Interviewer: What is the target, and what are the starting sequences?

Designer: It is a putative PTS system IIABC component from Corynebacterium, possibly just one domain of it. PTS systems bring sugars into bacteria and phosphorylate them on the way. The binder is a 93-residue helical minibinder.

Target sequence: MTIPLSVRSPLSGTVVNLTQVPDPIFAMGTVGAGVAVIPDPGVEVVHITSPVDGLITRIMPHLFVVQPRSDVSLLVHLGVDTARLRGQGFDAKLSENSAVKQGQVVCSYAPKEIGRMGFDPIVMVVAMQHPQQLLEDVMIAGEPCEQGDRLYSL

Starting binder sequence: MRRRRRARAFIALLEIFSYHWRRNRRNRFDRRALRAIRAAFEAFLDSEELRRDPGLRAAFREFRERVIDSGDSDWIDLLLELLDFKDVLRRLA

The predicted pose of the binder on its target:
């Protein structure tokens, strides 16, 4: 029996069900199970932190994947369709194969700027290839969260 | 009508991947999973919905050829391709 893995919020905001994300790839559970966080209004730059201790196995300006265990990969995806911005509004602070600790800044982004360009700045925090039913202690949708708060456990 | 058809087609694609992903809990598809996905794609490409829209059908065929037929089985790369393909579909005239 392994110790439960707490997945901590990369940012402060409002938690919503993944099904509420305006992107069927996330909303239908195609990627996996998780929640999304609507960033607090009025913040120009958000410093996104790693939700777990682990290894960054993929990183781009608008997303990263951190692997805390050999059988778990967590995707943090910043905004909807934001690959189209080609890095505009994002600043990756680390590179692939970086070891990170929970709470360490991985990247930053500008949700208001992204919103002004017509993109939804919502952040998805997804345990890849996991069914929603395996998540424990899932934060209630509609509730505010602070950066570092537990969103769910694996 | 055209937007509705595109949305339904993309949903069907997501259902194919979701079904096979949940049965294959690896970062990489194995050859059996890729074969099954490809077979589902062939049936999907021949659906009445896609036969009615040659441009949409061509876009889905190109996606399968590029992503499935290439032999690339890395799930992260496939996810990135799905995200990009959504944008490609948005641009169809």
């Amino acid at each position: 029996m392994t110790i439960p893995l707490s997945v901590r919020s990369p940012l402060s905001g409002t938690v919503v069900n993944l099904t509420q994300v305006p992107d069927p790839i996330f909303a239908m559970g195609t990627v996996g199970a998780g929640v999304a966080v609507i960033p607090d209004p009025g913040v120009e730059v958000v410093h996104i932190t790693s939700p777990v201790d682990g290894l960054i196995t993929r990183i781009m300006p608008h997303l990263f994947v951190v692997q805390p265990r050999s059988d778990v990969s967590l995707l943090v995806h910043l905004g909807v369709d934001t690959a189209r911005l080609r890095g505009q509004g994002f600043d990756a602070k680390l590179s692939e194969n970086s070891a990170v600790k929970q709470g360490q800044v991985v990247c930053s982004y500008a949700p208001k700027e992204i919103g002004r360009m017509g993109f939804d700045p919502i952040v998805m925090v997804v345990a890849m290839q996991h069914p929603q039913q395996l998540l424990e202690d899932v934060m209630i949708a509609g509730e505010p969260c602070e950066q570092g708060d537990r969103l769910y456990s694996l | 009508m055209r937007r509705r058809r595109r949305a339904r087609a993309f949903i069907a694609l997501l259902e194919i991947f979701s079904y096979h992903w949940r049965r294959n809990r690896r970062n990489r598809f194995d050859r059996r999973a890729l074969r099954a996905i490809r077979a589902a794609f062939e049936a999907f490409l021949d659906s009445e919905e896609l036969r009615r829209d040659p441009g949409l059908r061509a876009a889905f065929r190109e996606f399968r050829e590029r992503v499935i037929d290439s032999g690339d089985s890395d799930w992260i790369d496939l996810l990135l391709e799905l995200l990009d393909f959504k944008d490609v579909l948005r641009r169809l005239a």

Interviewer: Where on the target does the binder sit, and how solid is the evidence?

Designer: The site has an oily floor, with target L63, V65, L75 and M128 on strands and P24, I25, F26 and M28 on a short helix. Around it lie charged residues, D23, R58, D81 and R84, and polar ones such as T30 and Q129. Binder helices 1 and 5 cover it. Every structure and every effect discussed here is a model's prediction, and none has been checked in the laboratory.

Interviewer: Round one makes L14E/I76T, one change on each helix. What happens?

Designer: The pair is expected to reduce affinity, so the parent sequence stays as it is. L14 packs against target P24, I25 and M28, while E14 keeps only I25. I76 touches R58 and M128, and T76 keeps only M128. The S18 hydrogen bond to T30 also disappears. A likely reason is that an acid and a small polar residue suit these oily contacts poorly, though the pair doesn't separate their effects.

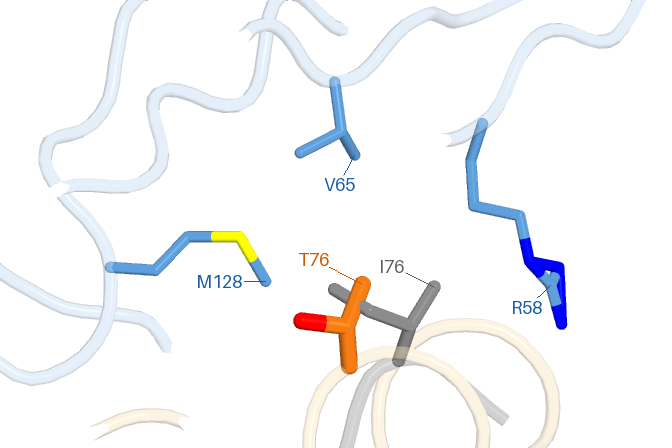
I76T, with the old side chain in gray, the new one in orange and target residues R58, V65 and M128 in blue. These views use one predicted model apiece and draw its polar contacts as dashes; a bond that most other predictions lack is treated as absent in the text.

Interviewer: The next round tries L79S/D87E, both on helix 5.

Designer: Affinity is expected to stay about the same, and the parent sequence is kept. S79 still rests on target V31, as L79 does. E87 stays against R84 but loses the salt bridge D87 makes there. Elsewhere, D74 gives up its salt bridge with R58, while L14 gains T30 and I76 trades R58 for S73. The small gains and losses may simply offset each other.

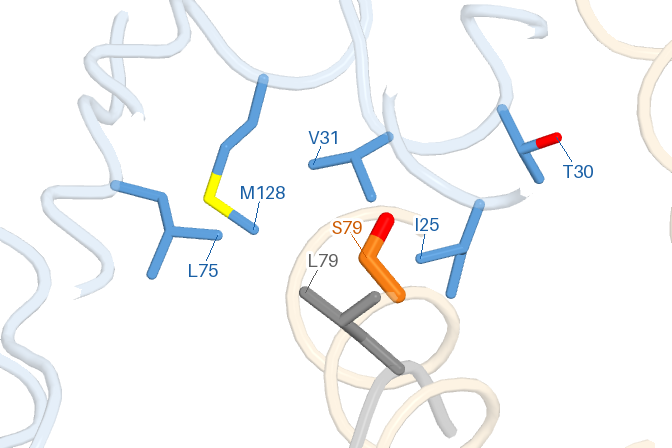
L79S, shown with target residues I25, T30, V31, L75 and M128.

Interviewer: Now helix 1 again, with I11V/F17Q. I11 sits on P24 and M28; does F17 do anything?

Designer: F17 has no lasting contact with the target. Even so, the double change is expected to reduce affinity greatly, and the parent sequence is retained. The model finds no dependable placement for this variant, so there are no new contacts to compare. Valine is only slightly smaller than isoleucine, and the contacts don't explain so large a drop.

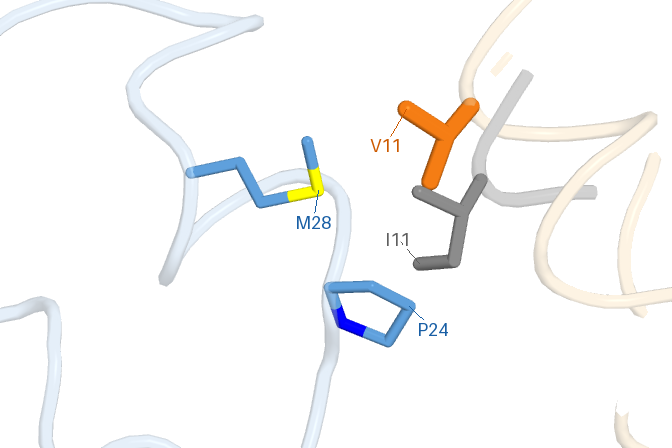
I11V, shown with target residues P24 and M28.

Interviewer: What about I11D/F17A at the same two positions?

Designer: This is also expected to reduce affinity, and the parent sequence stands. D11 loses touch with P24 and M28, and A17 contacts nothing, as F17 did before it. Nearby, F10 lets go of I25 and L14 lets go of P24, while K86 gains packing on D23. The looser packing along helix 1 probably contributes.

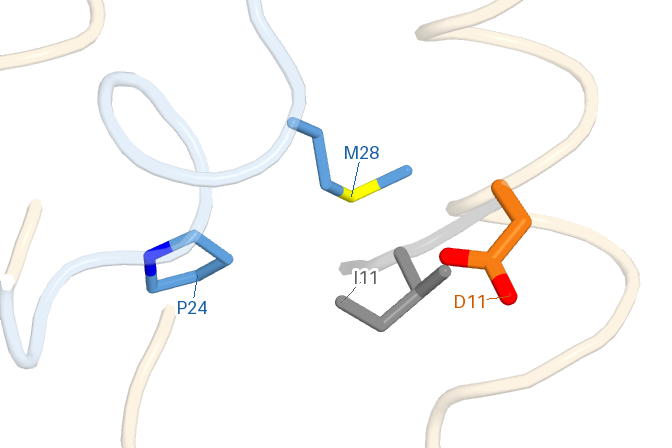
I11D, shown with target residues P24 and M28.

Interviewer: L82F/K86N comes next. K86 pairs with two target acids, D23 and D81, and L82 only grazes I25.

Designer: It is expected to reduce affinity sharply, so the parent sequence remains. The model can't place the variant reliably, which leaves the new contacts unknown. One plausible factor is charge: asparagine is neutral and can't form the salt bridges K86 makes. L82F may matter too.

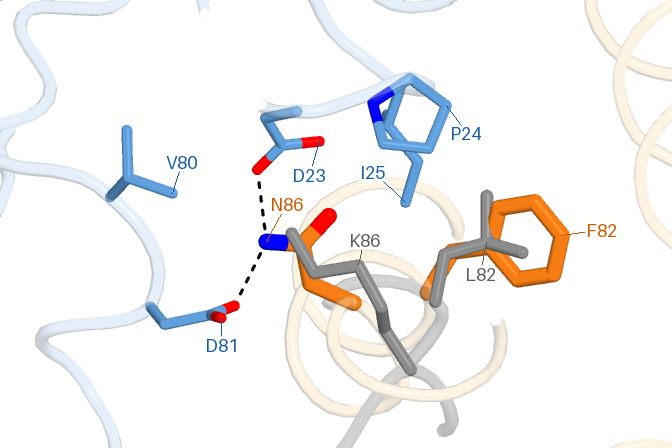
L82F/K86N, shown with target residues D23, P24, I25, V80 and D81.

Interviewer: And E15I/I76Q? E15 lies at the edge of M28, and I76 packs on R58 and M128.

Designer: A large loss of affinity is expected, and the parent sequence is unchanged. Again there is no trustworthy placement to read. Glutamine's polar end may fit poorly where I76 meets M128, but E15I changes at the same time and could share the blame.

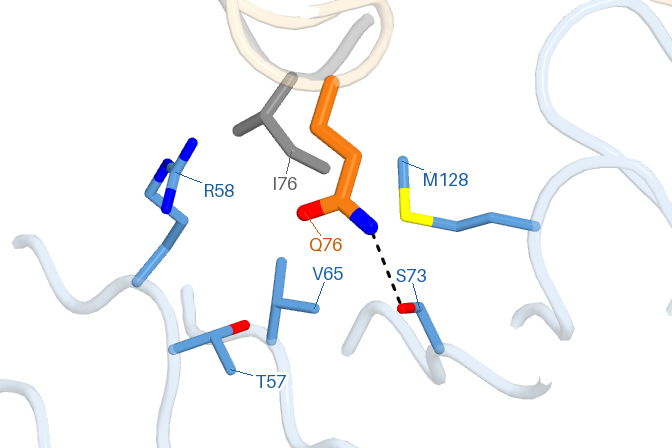
I76Q, shown with target residues T57, R58, V65, S73 and M128.

Interviewer: A7R/S18N returns to helix 1. S18 hydrogen-bonds to T30, and A7 touches nothing.

Designer: This pair is expected to enhance affinity, and it becomes the new parent sequence. N18 keeps the hydrogen bond to T30, adds one to the backbone of M28 and packs on T30. R7 makes no lasting contact. The longer, polar asparagine probably helps by reaching both partners, although R7 hasn't been tested separately.

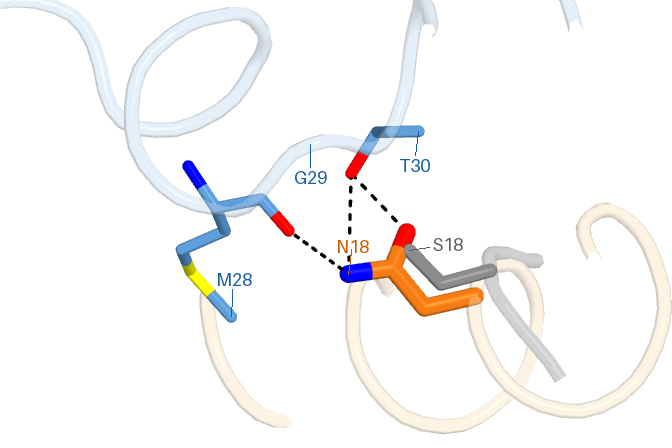
S18N, shown with target residues M28, G29 and T30.

Interviewer: From that parent, F10A/N18K. F10 packs on P24 and I25.

Designer: It is expected to reduce affinity severely, so the N18 parent is kept. A10 loses both of F10's contacts. K18 still bonds to the M28 backbone and packs on G29 and T30, but its hydrogen bond to T30 is gone. New contacts from E15, W21 and R22 evidently don't compensate. Losing the large aromatic ring at position 10 is a likely contributor.

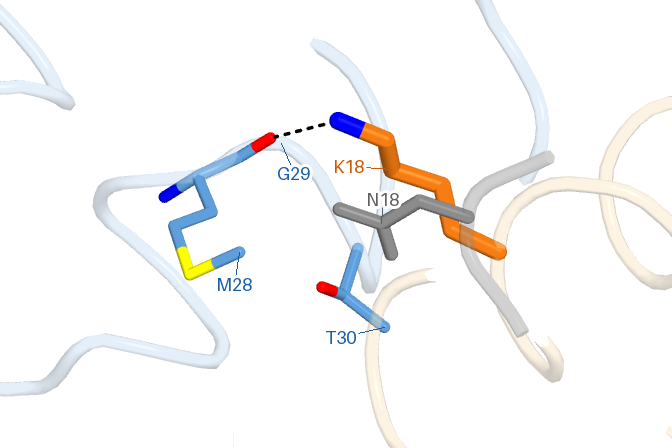
N18K, shown with target residues M28, G29 and T30.

Interviewer: D87I/R90D moves to the end of helix 5. D87 now packs on R84, and R90 bridges D81 while sitting close to R84.

Designer: The pair is expected to enhance affinity and is carried forward. I87 packs on both D81 and R84. D90 gives up the salt bridge and instead sits near D81, a like charge. L80 also gains R58. Removing R90's positive charge from beside R84 may help, but the two changes can't be credited separately.

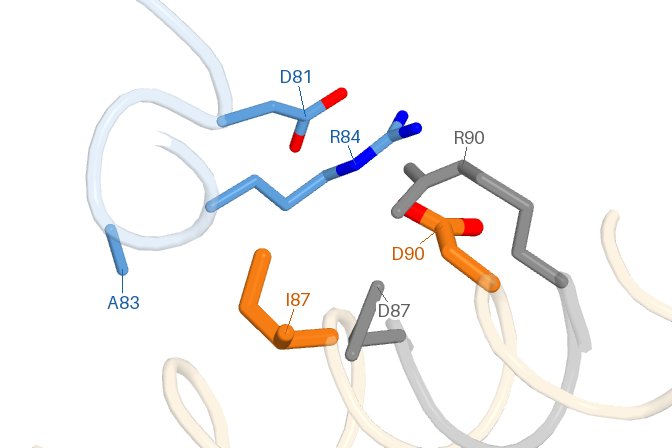
D87I/R90D, shown with target residues D81, A83 and R84.

Interviewer: Next is a triple, I11R/W21L/L83I. In this parent, I11 packs on M28, W21 on Q129, and L83 on I25 and F26.

Designer: The triple is expected to enhance affinity, and it too joins the parent sequence. I83 keeps I25 and F26 and adds V31 and H77. R11 and L21 make only slight contact. E15 now packs on M28, and L80 reaches L75. The broader oily contact at position 83 is a reasonable explanation, though not an isolated one.

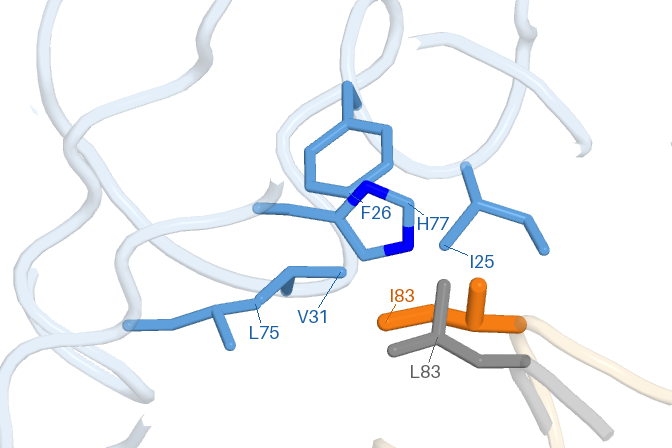
L83I, shown with target residues I25, F26, V31, L75 and H77.

Interviewer: G55R/L80W then enlarges L80, which packs on R58, L63 and L75. G55 is away from the target.

Designer: A steep drop in affinity is expected, and the parent sequence stays. The whole binder shifts: W80 ends up on M128, F10 loses P24, and D74 loses its salt bridge with R58. Tryptophan is probably too bulky for leucine's place, though G55R could contribute.

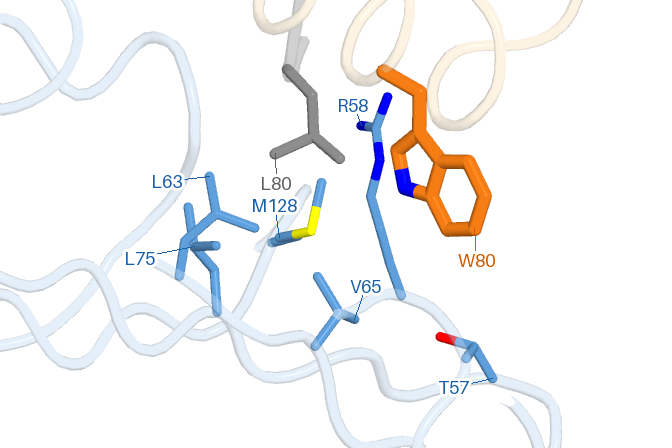
L80W, shown with target residues T57, R58, L63, V65, L75 and M128.

Interviewer: What does F10K/A58G/I76V do? I76 now packs on R58, V65, S73 and M128, F10 packs on P24, and A58 is off the interface.

Designer: It is expected to reduce affinity by a wide margin, leaving the parent sequence in place. K10 has no lasting contact, and V76 keeps only V65 and M128. L79 also loses T30. Valine's smaller side chain may explain its shorter reach, while lysine gives up an aromatic contact. How the loss divides among the three is unknown.

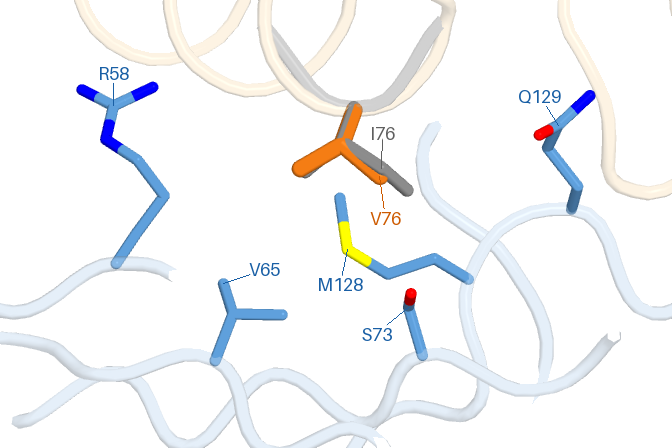
I76V, shown with target residues R58, V65, S73, M128 and Q129.

Interviewer: M1R/G55R/L80W brings tryptophan back at position 80, with M1R added.

Designer: Affinity is again expected to fall greatly, and the parent sequence holds. This time W80 keeps R58, L63 and L75 and even gains V65. However, D74 and I76 both lose R58, and E15 loses M28. The bulky ring may be crowding its neighbours. R1 and R55 touch nothing.

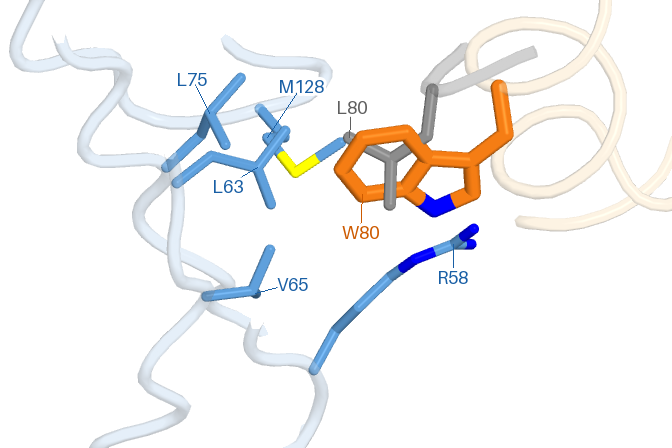
L80W in the M1R/G55R/L80W variant, shown with target residues R58, L63, V65, L75 and M128.

Interviewer: E15G/W75D/L82K changes three positions at once. E15 packs on M28, W75 on Q129, and L82 skims I25 and T30.

Designer: This is expected to reduce affinity drastically, so the parent sequence is kept. The model offers no reliable placement. Aspartate lacks the broad aromatic surface W75 lays on Q129, which may be part of the problem, but the three effects can't be separated.

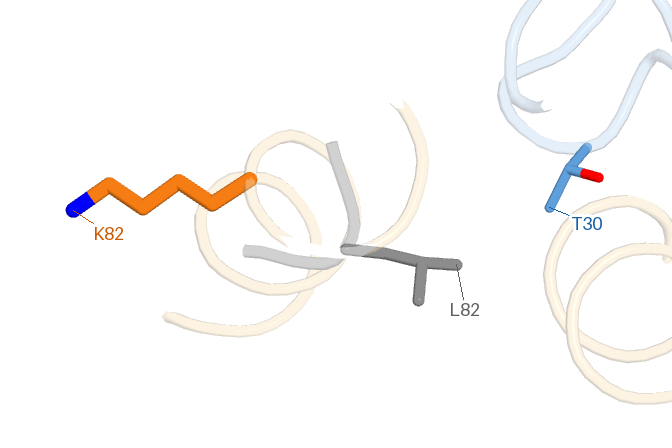
L82K, laid onto the earlier design's pose, shown with target residue T30.

Interviewer: And R25H/I76K/D84N? R25 and D84 make only marginal contact, with P131 and A83.

Designer: A very large loss is expected, and the parent sequence survives. K76 keeps S73 and M128 but loses R58 and V65, and L80 loses L75. Placing a positive lysine near positive R58 is probably unfavourable. H25 and N84 have no steady contact.

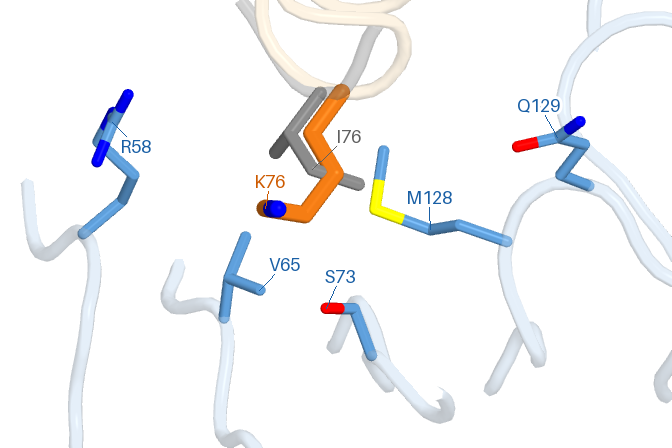
I76K, shown with target residues R58, V65, S73, M128 and Q129.

Interviewer: F10K/R91Q combines lysine at position 10 with the loss of R91's positive charge near R84.

Designer: It is expected to reduce affinity, and the parent sequence is not replaced. Q91 relieves the like-charge contact, and K86 gains a salt bridge with D23. Yet K10 loses P24, E15 loses M28, and N18 loses its bond to the M28 backbone. Giving up F10's aromatic packing probably outweighs the gains.

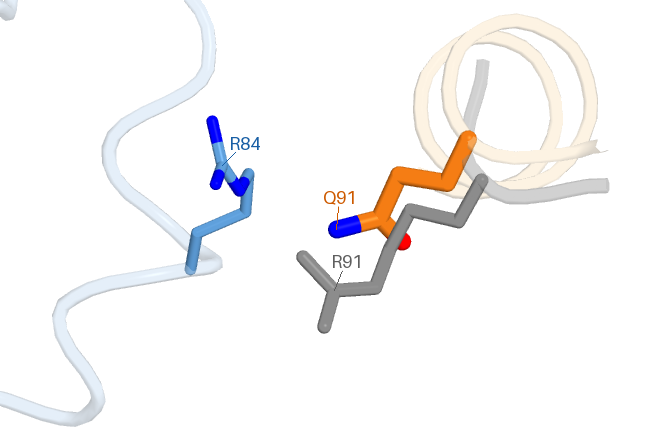
R91Q, shown with target residue R84.

Interviewer: Which sequence stands at the end?

Designer: The one carrying A7R/S18N, D87I/R90D and I11R/W21L/L83I. Its affinity is predicted to be far better than the starting design's, and its modelled interface is confident.

Final binder sequence: MRRRRRRRAFRALLEIFNYHLRRNRRNRFDRRALRAIRAAFEAFLDSEELRRDPGLRAAFREFRERVIDSGDSDWIDLLLELIDFKIVLDRLA

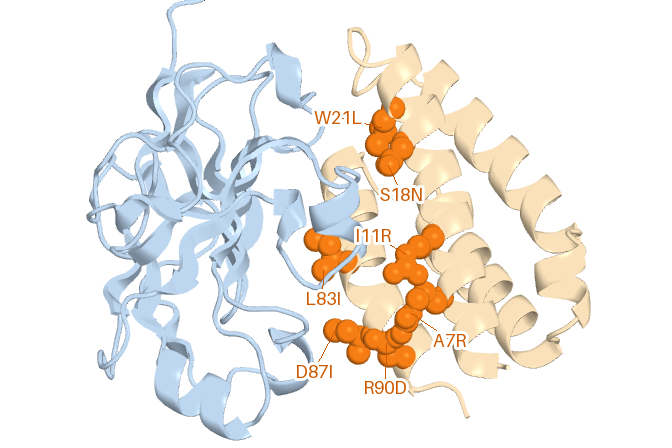
The whole final complex, with the target in pale blue, the binder in pale orange and the side chains that differ from the start as orange spheres.

Interviewer: So what does this target want from a binder?

Designer: The predictions favor oily side chains over the floor. On helix 5, that means isoleucine at 76, where threonine, glutamine, valine and lysine all appear in weaker combinations, and leucine at 80, where tryptophan does so twice. Isoleucine at 83 suits I25, F26, V31 and H77. On helix 1, F10 looks valuable against P24, since alanine and lysine there both accompany losses, and L14 is better kept oily than made acidic.

Around the rim, they favor asparagine at 18 for T30 and the M28 backbone, D74 and D77 for R58, and K86 for D81. W75 covers Q129, and I87 packs beside D81 and R84.

Some positions remain unclear. Position 11 accepts arginine within a favorable triple, yet valine and aspartate come with losses. Serine at 79 looks neutral alongside D87E. D90 and R91 still sit near like charges, so those spots may have room to improve. What to avoid is polar or charged replacements on the oily floor, extra bulk at 80, and positive charge beside R58.